Engineer: How does a nanobody grip a helical surface that mixes leucine and isoleucine with amides and charges of both signs? Our target is a barstar (barnase inhibitor) domain-containing protein from Actinomycetes.

Target sequence: MIADLPEGESVAATTDRLRRDGRAVDLVPEAADKGELLDAFARALSLPAYFGHNLDALNDSLGDLHPGEPTTVVWLAGRIERDDPKLYGTVRQILEQSLPNDVDVLICHR

Starting nanobody: QVQLVETGGGLVQPGGSLKLSCAASGSISSFIVMGWYRQAPGKQRELVATMYSNGSTYSEDSVKGRFTISRDNAKNTVYLQMNSLKPEDTAVYYCNALQLGRYDLEYWGQGTQVTVSS

Co-folded model of the target and the binder:
Amino acid sequence: MIADLPEGESVAATTDRLRRDGRAVDLVPEAADKGELLDAFARALSLPAYFGHNLDALNDSLGDLHPGEPTTVVWLAGRIERDDPKLYGTVRQILEQSLPNDVDVLICHR
Amino acid sequence: QVQLVETGGGLVQPGGSLKLSCAASGSISSFIVMGWYRQAPGKQRELVATMYSNGSTYSEDSVKGRFTISRDNAKNTVYLQMNSLKPEDTAVYYCNALQLGRYDLEYWGQGTQVTVSS
């Protein structure tokens, strides 16, 4: 599931609440470009060392994800959304179509 | 192997309208994103509008409210409706599409000229 973090809600407070609710919470920090963004997703999702750093590889890897517990990824997307909106929208579409049921993404637009 | 062909460009007066078409040689549902870029003489190519496979859209601030991207899956065509045209909209407009696969495959059309002049 993908959702947007409401304006005015703290990332830290939301993270604490999700962890209290028993979810694993991973962070995708602000990225300057496609390479940094893909690296950040690879780390947050613990993708294997052979992960190809491209959009198709991200899409395929999401289909194979088995984290073993309910997981929320908090994506700090503000910079990429401003600097490369086509890339932002493409990654969002990949997440919408390919996230497994036990992985959620919360998008922070700031 | 996939070809994108733009049509609908031309000369129009300020305040006028044009509708650009981008016909694809294959199904447009196979693209994760399609869109329009433009390049004015002496300037860098810039994004204008995009449409994602789920139907959601994005438009740059300079054209928001004036330009609308849409699609017709039966005709494998994406459109750019351009209203309230200004001289600064004068450019070559390019259709672009991205297809996910073993490699991310990006396709470009050859472009269509739009000229806004009195």

Analyst: It must cover the greasy patches while replacing the hydrogen bonds that polar groups make with water. All structures and outcomes here are computed, with no experimental check. Numbering is sequential along each chain, not an antibody scheme.

Engineer: Mutations are the binder's, each made on the incumbent, the best design so far. Do Leu100Phe and Asp104Glu, in CDR3, compromise binding?

Analyst: Yes, predicted binding is far worse. Leu100 rests against the target's Leu55, Asn59 and Ile94, while Asp104 hydrogen-bonds to its backbone at Leu55 and Asp56. The variant has no reliable pose, and either enlargement could be responsible.

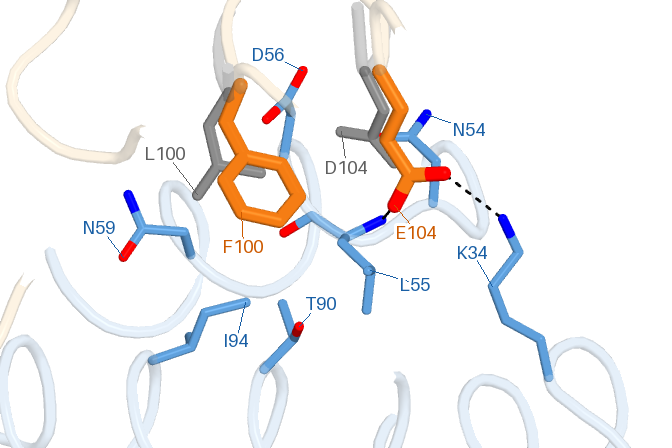
Leu100Phe and Asp104Glu near target Leu55, Asp56 and Ile94, with old side chains gray, new ones orange and target residues blue. Only one of the repeated predictions is pictured each time, with dashes for its possible hydrogen bonds; the text goes by what most predictions agree on, which may be fewer bonds.

Engineer: Is Ile32Gln, in CDR1, favourable?

Analyst: No, it is predicted to be strongly unfavourable. Ile32 lies against target Gln93 and Ile94, and with glutamine the placement becomes uncertain. An amide probably makes a poor cover for that hydrocarbon surface.

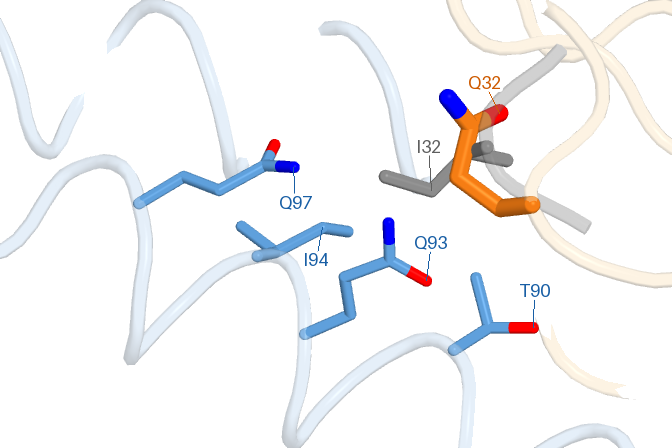
Ile32Gln near target Gln93 and Ile94.

Engineer: Would Leu100Phe alone bind better or worse than the incumbent?

Analyst: Far worse, by prediction, with no dependable pose. This mutation is enough to do the damage, perhaps because a rigid ring cannot fit where leucine meets target Leu55 and Ile94.

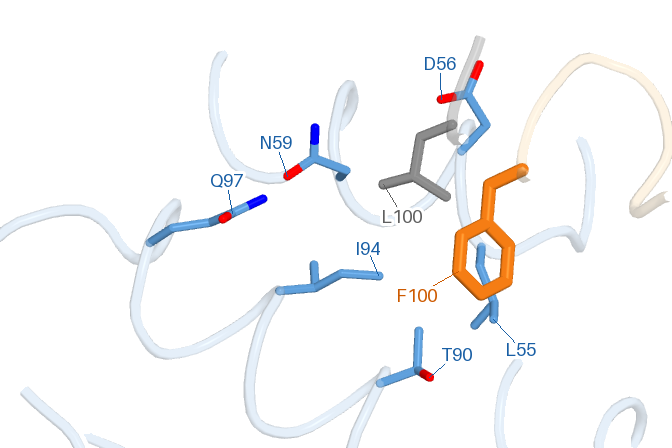
Leu100Phe near target Leu55, Asn59 and Ile94.

Engineer: Can Ser53Asn, in CDR2, be regarded as beneficial?

Analyst: No, it is computed to be inconsequential. Serine hydrogen-bonds to target Gln93, which asparagine only grazes, so that bond seems dispensable. The incumbent stays.

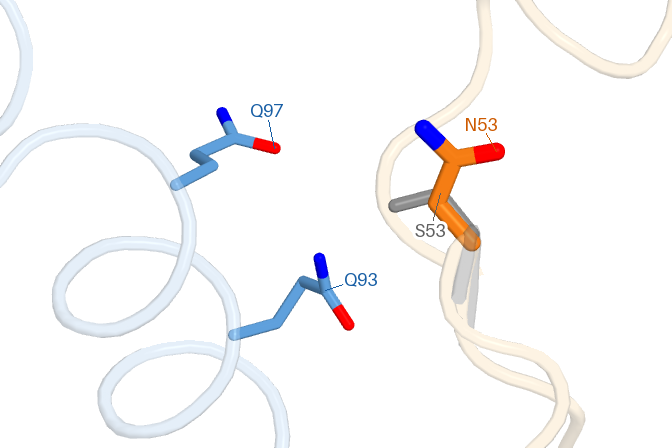
Ser53Asn near target Gln93 and Gln97.

Engineer: How is binding affected by Tyr58Phe in CDR2 with Leu100Val?

Analyst: Very negatively, in the prediction. Tyr58 leans on target Pro85 and loses its hydroxyl, while valine shortens the reach toward target Leu55 and Ile94. No trustworthy pose emerges, and the two effects cannot be separated.

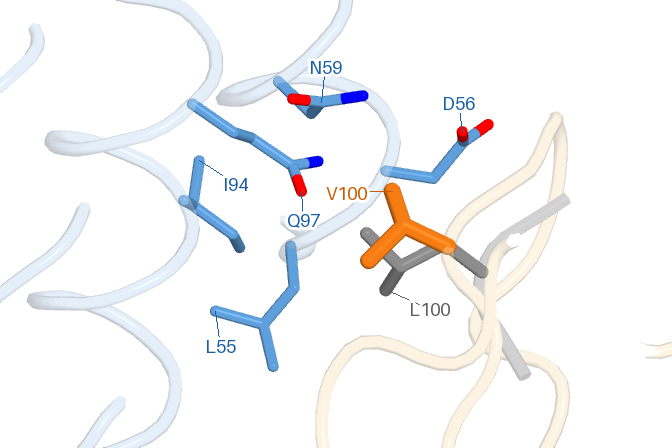
Leu100Val near target Leu55, Asn59 and Ile94.

Engineer: What is the effect of Thr50Trp in CDR2 with Asp104Gln?

Analyst: Negative, and heavily so in the model, leaving the pose unresolved. Tryptophan may crowd target Lys86, which Thr50 touches, or glutamine may spoil Asp104's bonds to the target backbone.

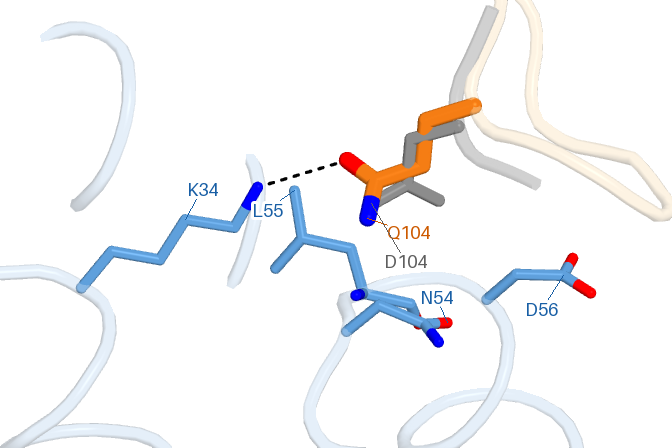
Asp104Gln near target Lys34, Leu55 and Asp56.

Engineer: Does Tyr58Asp compromise binding?

Analyst: Yes, severely, according to the prediction, and the docking is uncertain. Aromatic rings stack well on proline, and a small carboxylate probably cannot replace that contact with target Pro85.

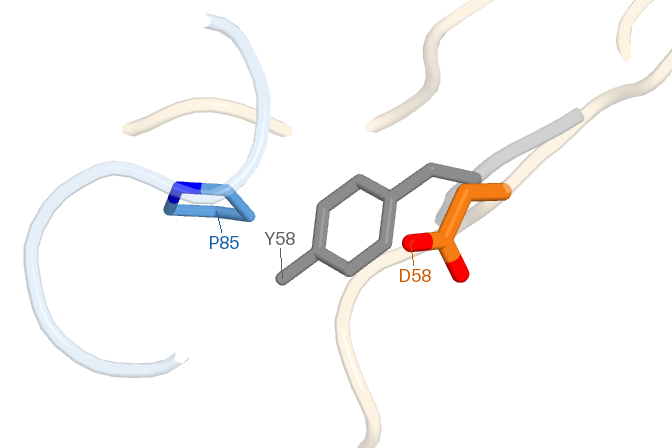
Tyr58Asp near target Pro85.

Engineer: Are Tyr58Ser and Asp104Tyr favourable together?

Analyst: No, the forecast is highly unfavourable, without a credible pose. The ring over target Pro85 goes, and a bulky one replaces the aspartate that bonds to the target backbone. Either could account for it.

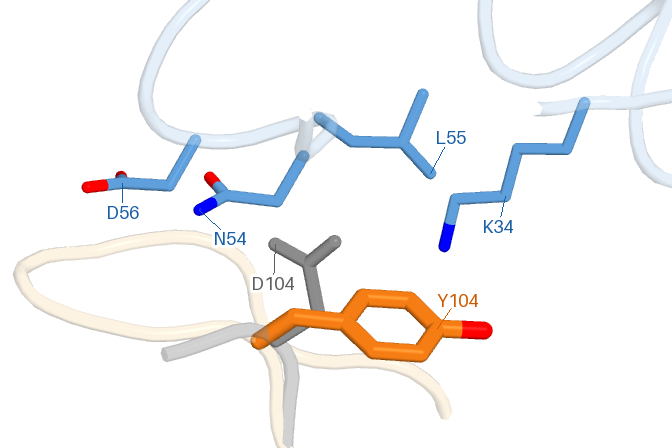
Asp104Tyr, laid onto the earlier design's pose, near target Leu55 and Asp56.

Engineer: Would Tyr52Asn, in CDR2, bind better or worse?

Analyst: Much worse, as modelled. Tyr52 covers target Gly89 and Thr90 and hydrogen-bonds to the Pro85 backbone. The variant finds no settled position, plausibly because asparagine is too small to fill the space that glycine leaves on the helix.

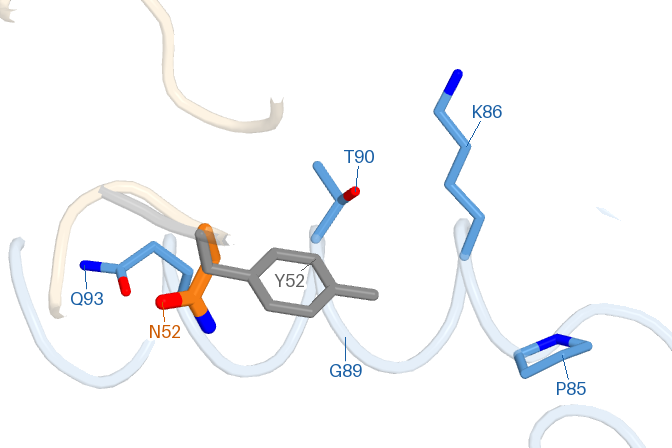
Tyr52Asn, laid onto the earlier design's pose, near target Pro85, Gly89 and Thr90.

Engineer: Can Asn54Thr in CDR2 with Leu98Ala in CDR3 be considered beneficial?

Analyst: No, the pair is predicted to be very detrimental, with no reliable pose. The binder's Asn54 hydrogen-bonds to target Gln93 and Glu96, whereas Leu98 just brushes target Leu55 and Thr90. Losing the amide is the more obvious suspect, but it is not isolated.

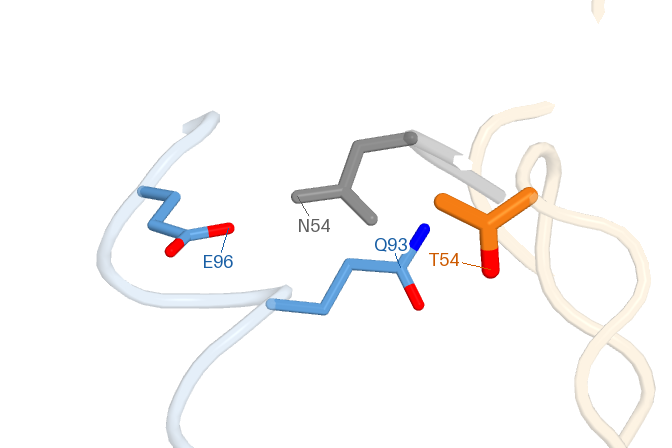
Asn54Thr near target Gln93 and Glu96.

Engineer: How does Leu98Phe affect binding?

Analyst: Negatively, by a wide computed margin, and the placement is doubtful. Leucine's faint contacts with target Leu55 and Thr90 do not explain this; the ring might disturb the shape of CDR3.

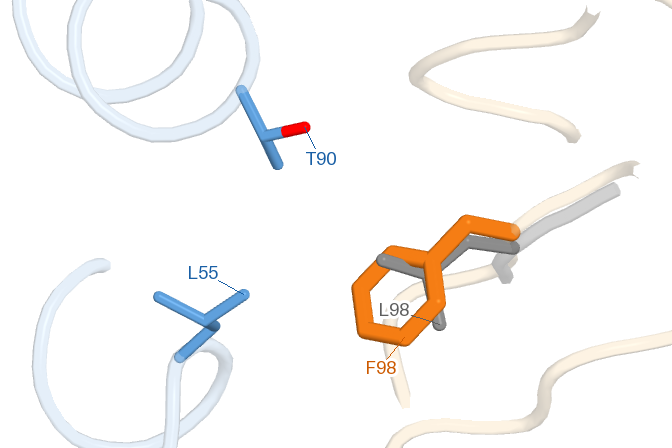
Leu98Phe near target Leu55 and Thr90.

Engineer: And the effect of Ser53Asp?

Analyst: Negative, by prediction, with no firm pose. Asparagine is tolerated here without serine's bond to target Gln93, so the charge is the likelier problem, perhaps because target Glu96 is nearby.

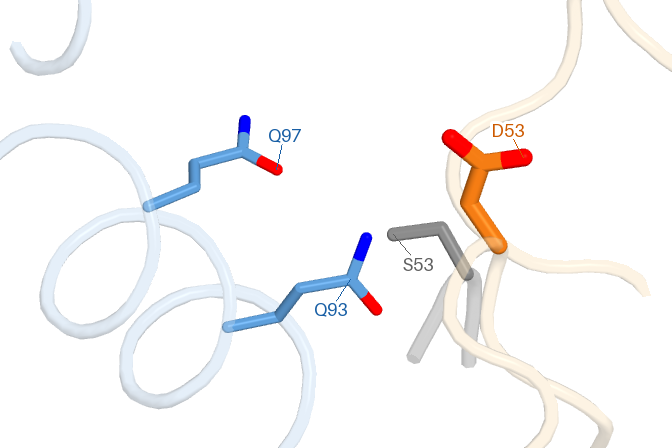
Ser53Asp near target Gln93 and Gln97.

Engineer: Does Tyr52Trp with Arg102Glu in CDR3 compromise binding?

Analyst: No, it is a predicted improvement, and both mutations enter the incumbent. Tryptophan gives up the bond to the target's Pro85 backbone but keeps Gly89 and Thr90 covered, reaches Lys86 and hydrogen-bonds to Thr90. Arg102 skims target Asp56, and glutamate skims target Asn54 and Asp56. This variant cannot apportion the credit.

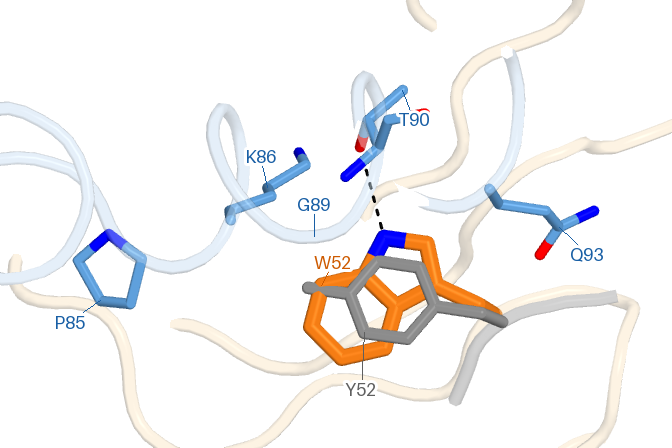
Tyr52Trp near target Lys86, Gly89 and Thr90.

Engineer: Is Ile32Phe with Glu106Lys in CDR3 favourable?

Analyst: No, it is expected to bind far worse, and its pose is undetermined. Ile32 now sits against target Thr90 and Ile94, where a ring may not fit. Glu106 forms a salt bridge with target Lys86, which a lysine would tend to repel. Either may be at fault.

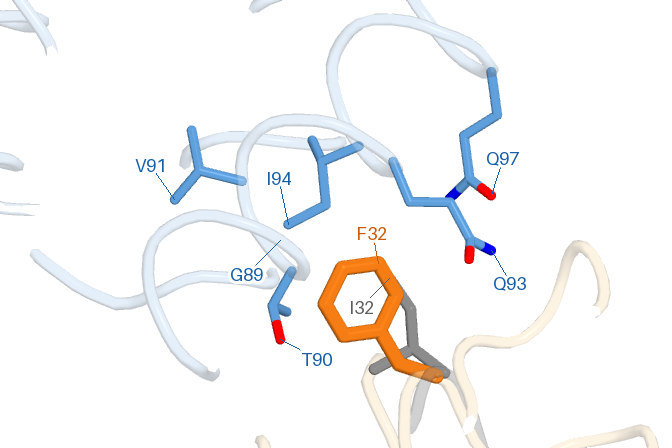
Ile32Phe, laid onto the earlier design's pose, near target Thr90 and Ile94.

Engineer: Would Trp52Tyr with Glu102Tyr bind better or worse?

Analyst: Worse than the incumbent, in the model. Tyr52 regains the bond to the target's Pro85 backbone but lacks tryptophan's Thr90 bond and Lys86 contact. Tyr102 is as peripheral as glutamate, so contacts cannot tell us what losing the charge costs.

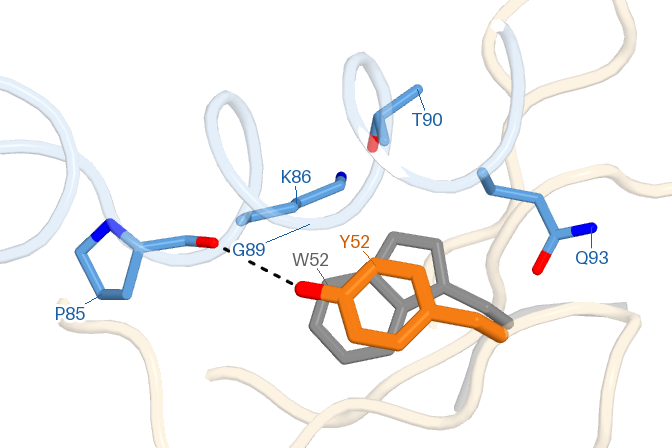
Trp52Tyr near target Pro85, Lys86 and Thr90.

Engineer: Can Glu106Asp be regarded as beneficial?

Analyst: No, predicted binding is about the same. The shorter acid keeps the salt bridge to target Lys86, though the binder's Leu100 loses touch with target Asn59. The incumbent retains Glu106.

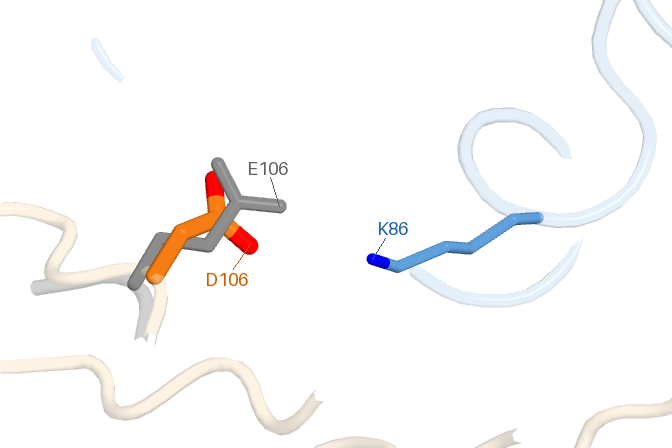
Glu106Asp near target Lys86.

Engineer: How is binding affected by Tyr103Gly, in CDR3?

Analyst: Positively, with a large predicted gain, and it joins the incumbent. Tyrosine makes no lasting target contact, whereas the glycine backbone hydrogen-bonds to target Asp56. The binder's Thr50 loses contact with target Lys86. Glycine's flexibility probably lets the loop turn its backbone toward the carboxylate.

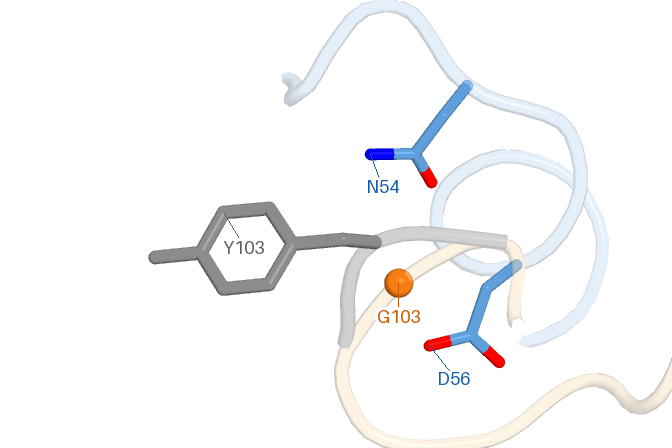
Tyr103Gly near target Asn54 and Asp56.

Engineer: What is the effect of Trp52Tyr alone?

Analyst: Neutral, as computed, so Trp52 stays. Tyrosine trades the bond to target Thr90 for bonds to the Pro85 and Lys86 backbone, and lies against Gly89, Thr90 and Gln93. The binder's Thr50 touches Lys86 again. This hints that Glu102 matters in the earlier pairs, although Gly103 has since changed the context.

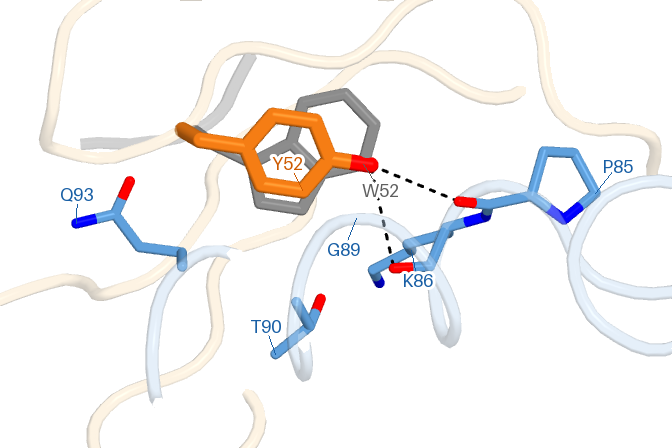
Trp52Tyr near target Pro85, Lys86, Thr90 and Gln93.

Engineer: Which design comes out best?

Analyst: The one carrying Tyr52Trp, Arg102Glu and Tyr103Gly. It is predicted to bind far better than the start, with a confidently modelled interface.

Final nanobody: QVQLVETGGGLVQPGGSLKLSCAASGSISSFIVMGWYRQAPGKQRELVATMWSNGSTYSEDSVKGRFTISRDNAKNTVYLQMNSLKPEDTAVYYCNALQLGEGDLEYWGQGTQVTVSS

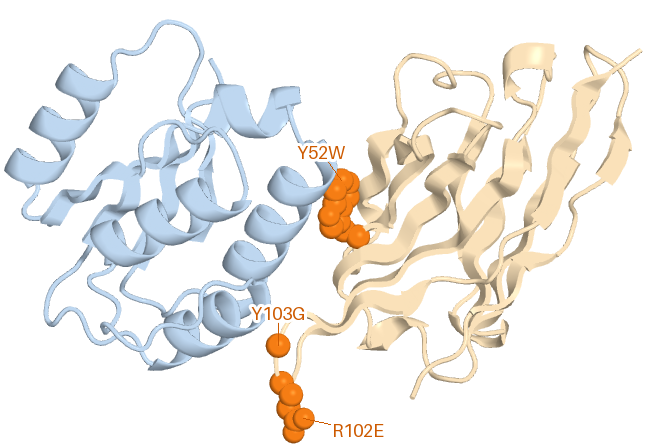
The final complex, with the target pale blue, the binder pale orange and side chains that differ from the start as orange spheres.

Engineer: What does this target want from a binder?

Analyst: The predictions favour aliphatic side chains, Ile32 and Leu100, against target Ile94, and aromatics at binder position 52, tryptophan or tyrosine over target Gly89, and at 58, over target Pro85. They favour a flexible CDR3, with the backbone of residues 101 to 103 bonding to target Asp56.

In the final model, the binder's Asp104 bonds to the target backbone and forms a salt bridge with target Lys34, while its Asn54 engages target Gln93 and Glu96. Both seem worth keeping, though neither is changed alone. Binder Tyr37 and Asn96 hydrogen-bond to target Lys86. Either acid serves at binder position 106 before Gly103 arrives, but that salt bridge is absent from the final interface.

On the binder, the predictions argue against phenylalanine at 98 or 100, glutamine at 32, aspartate at 53, and small polar replacements for the rings at 52 and 58.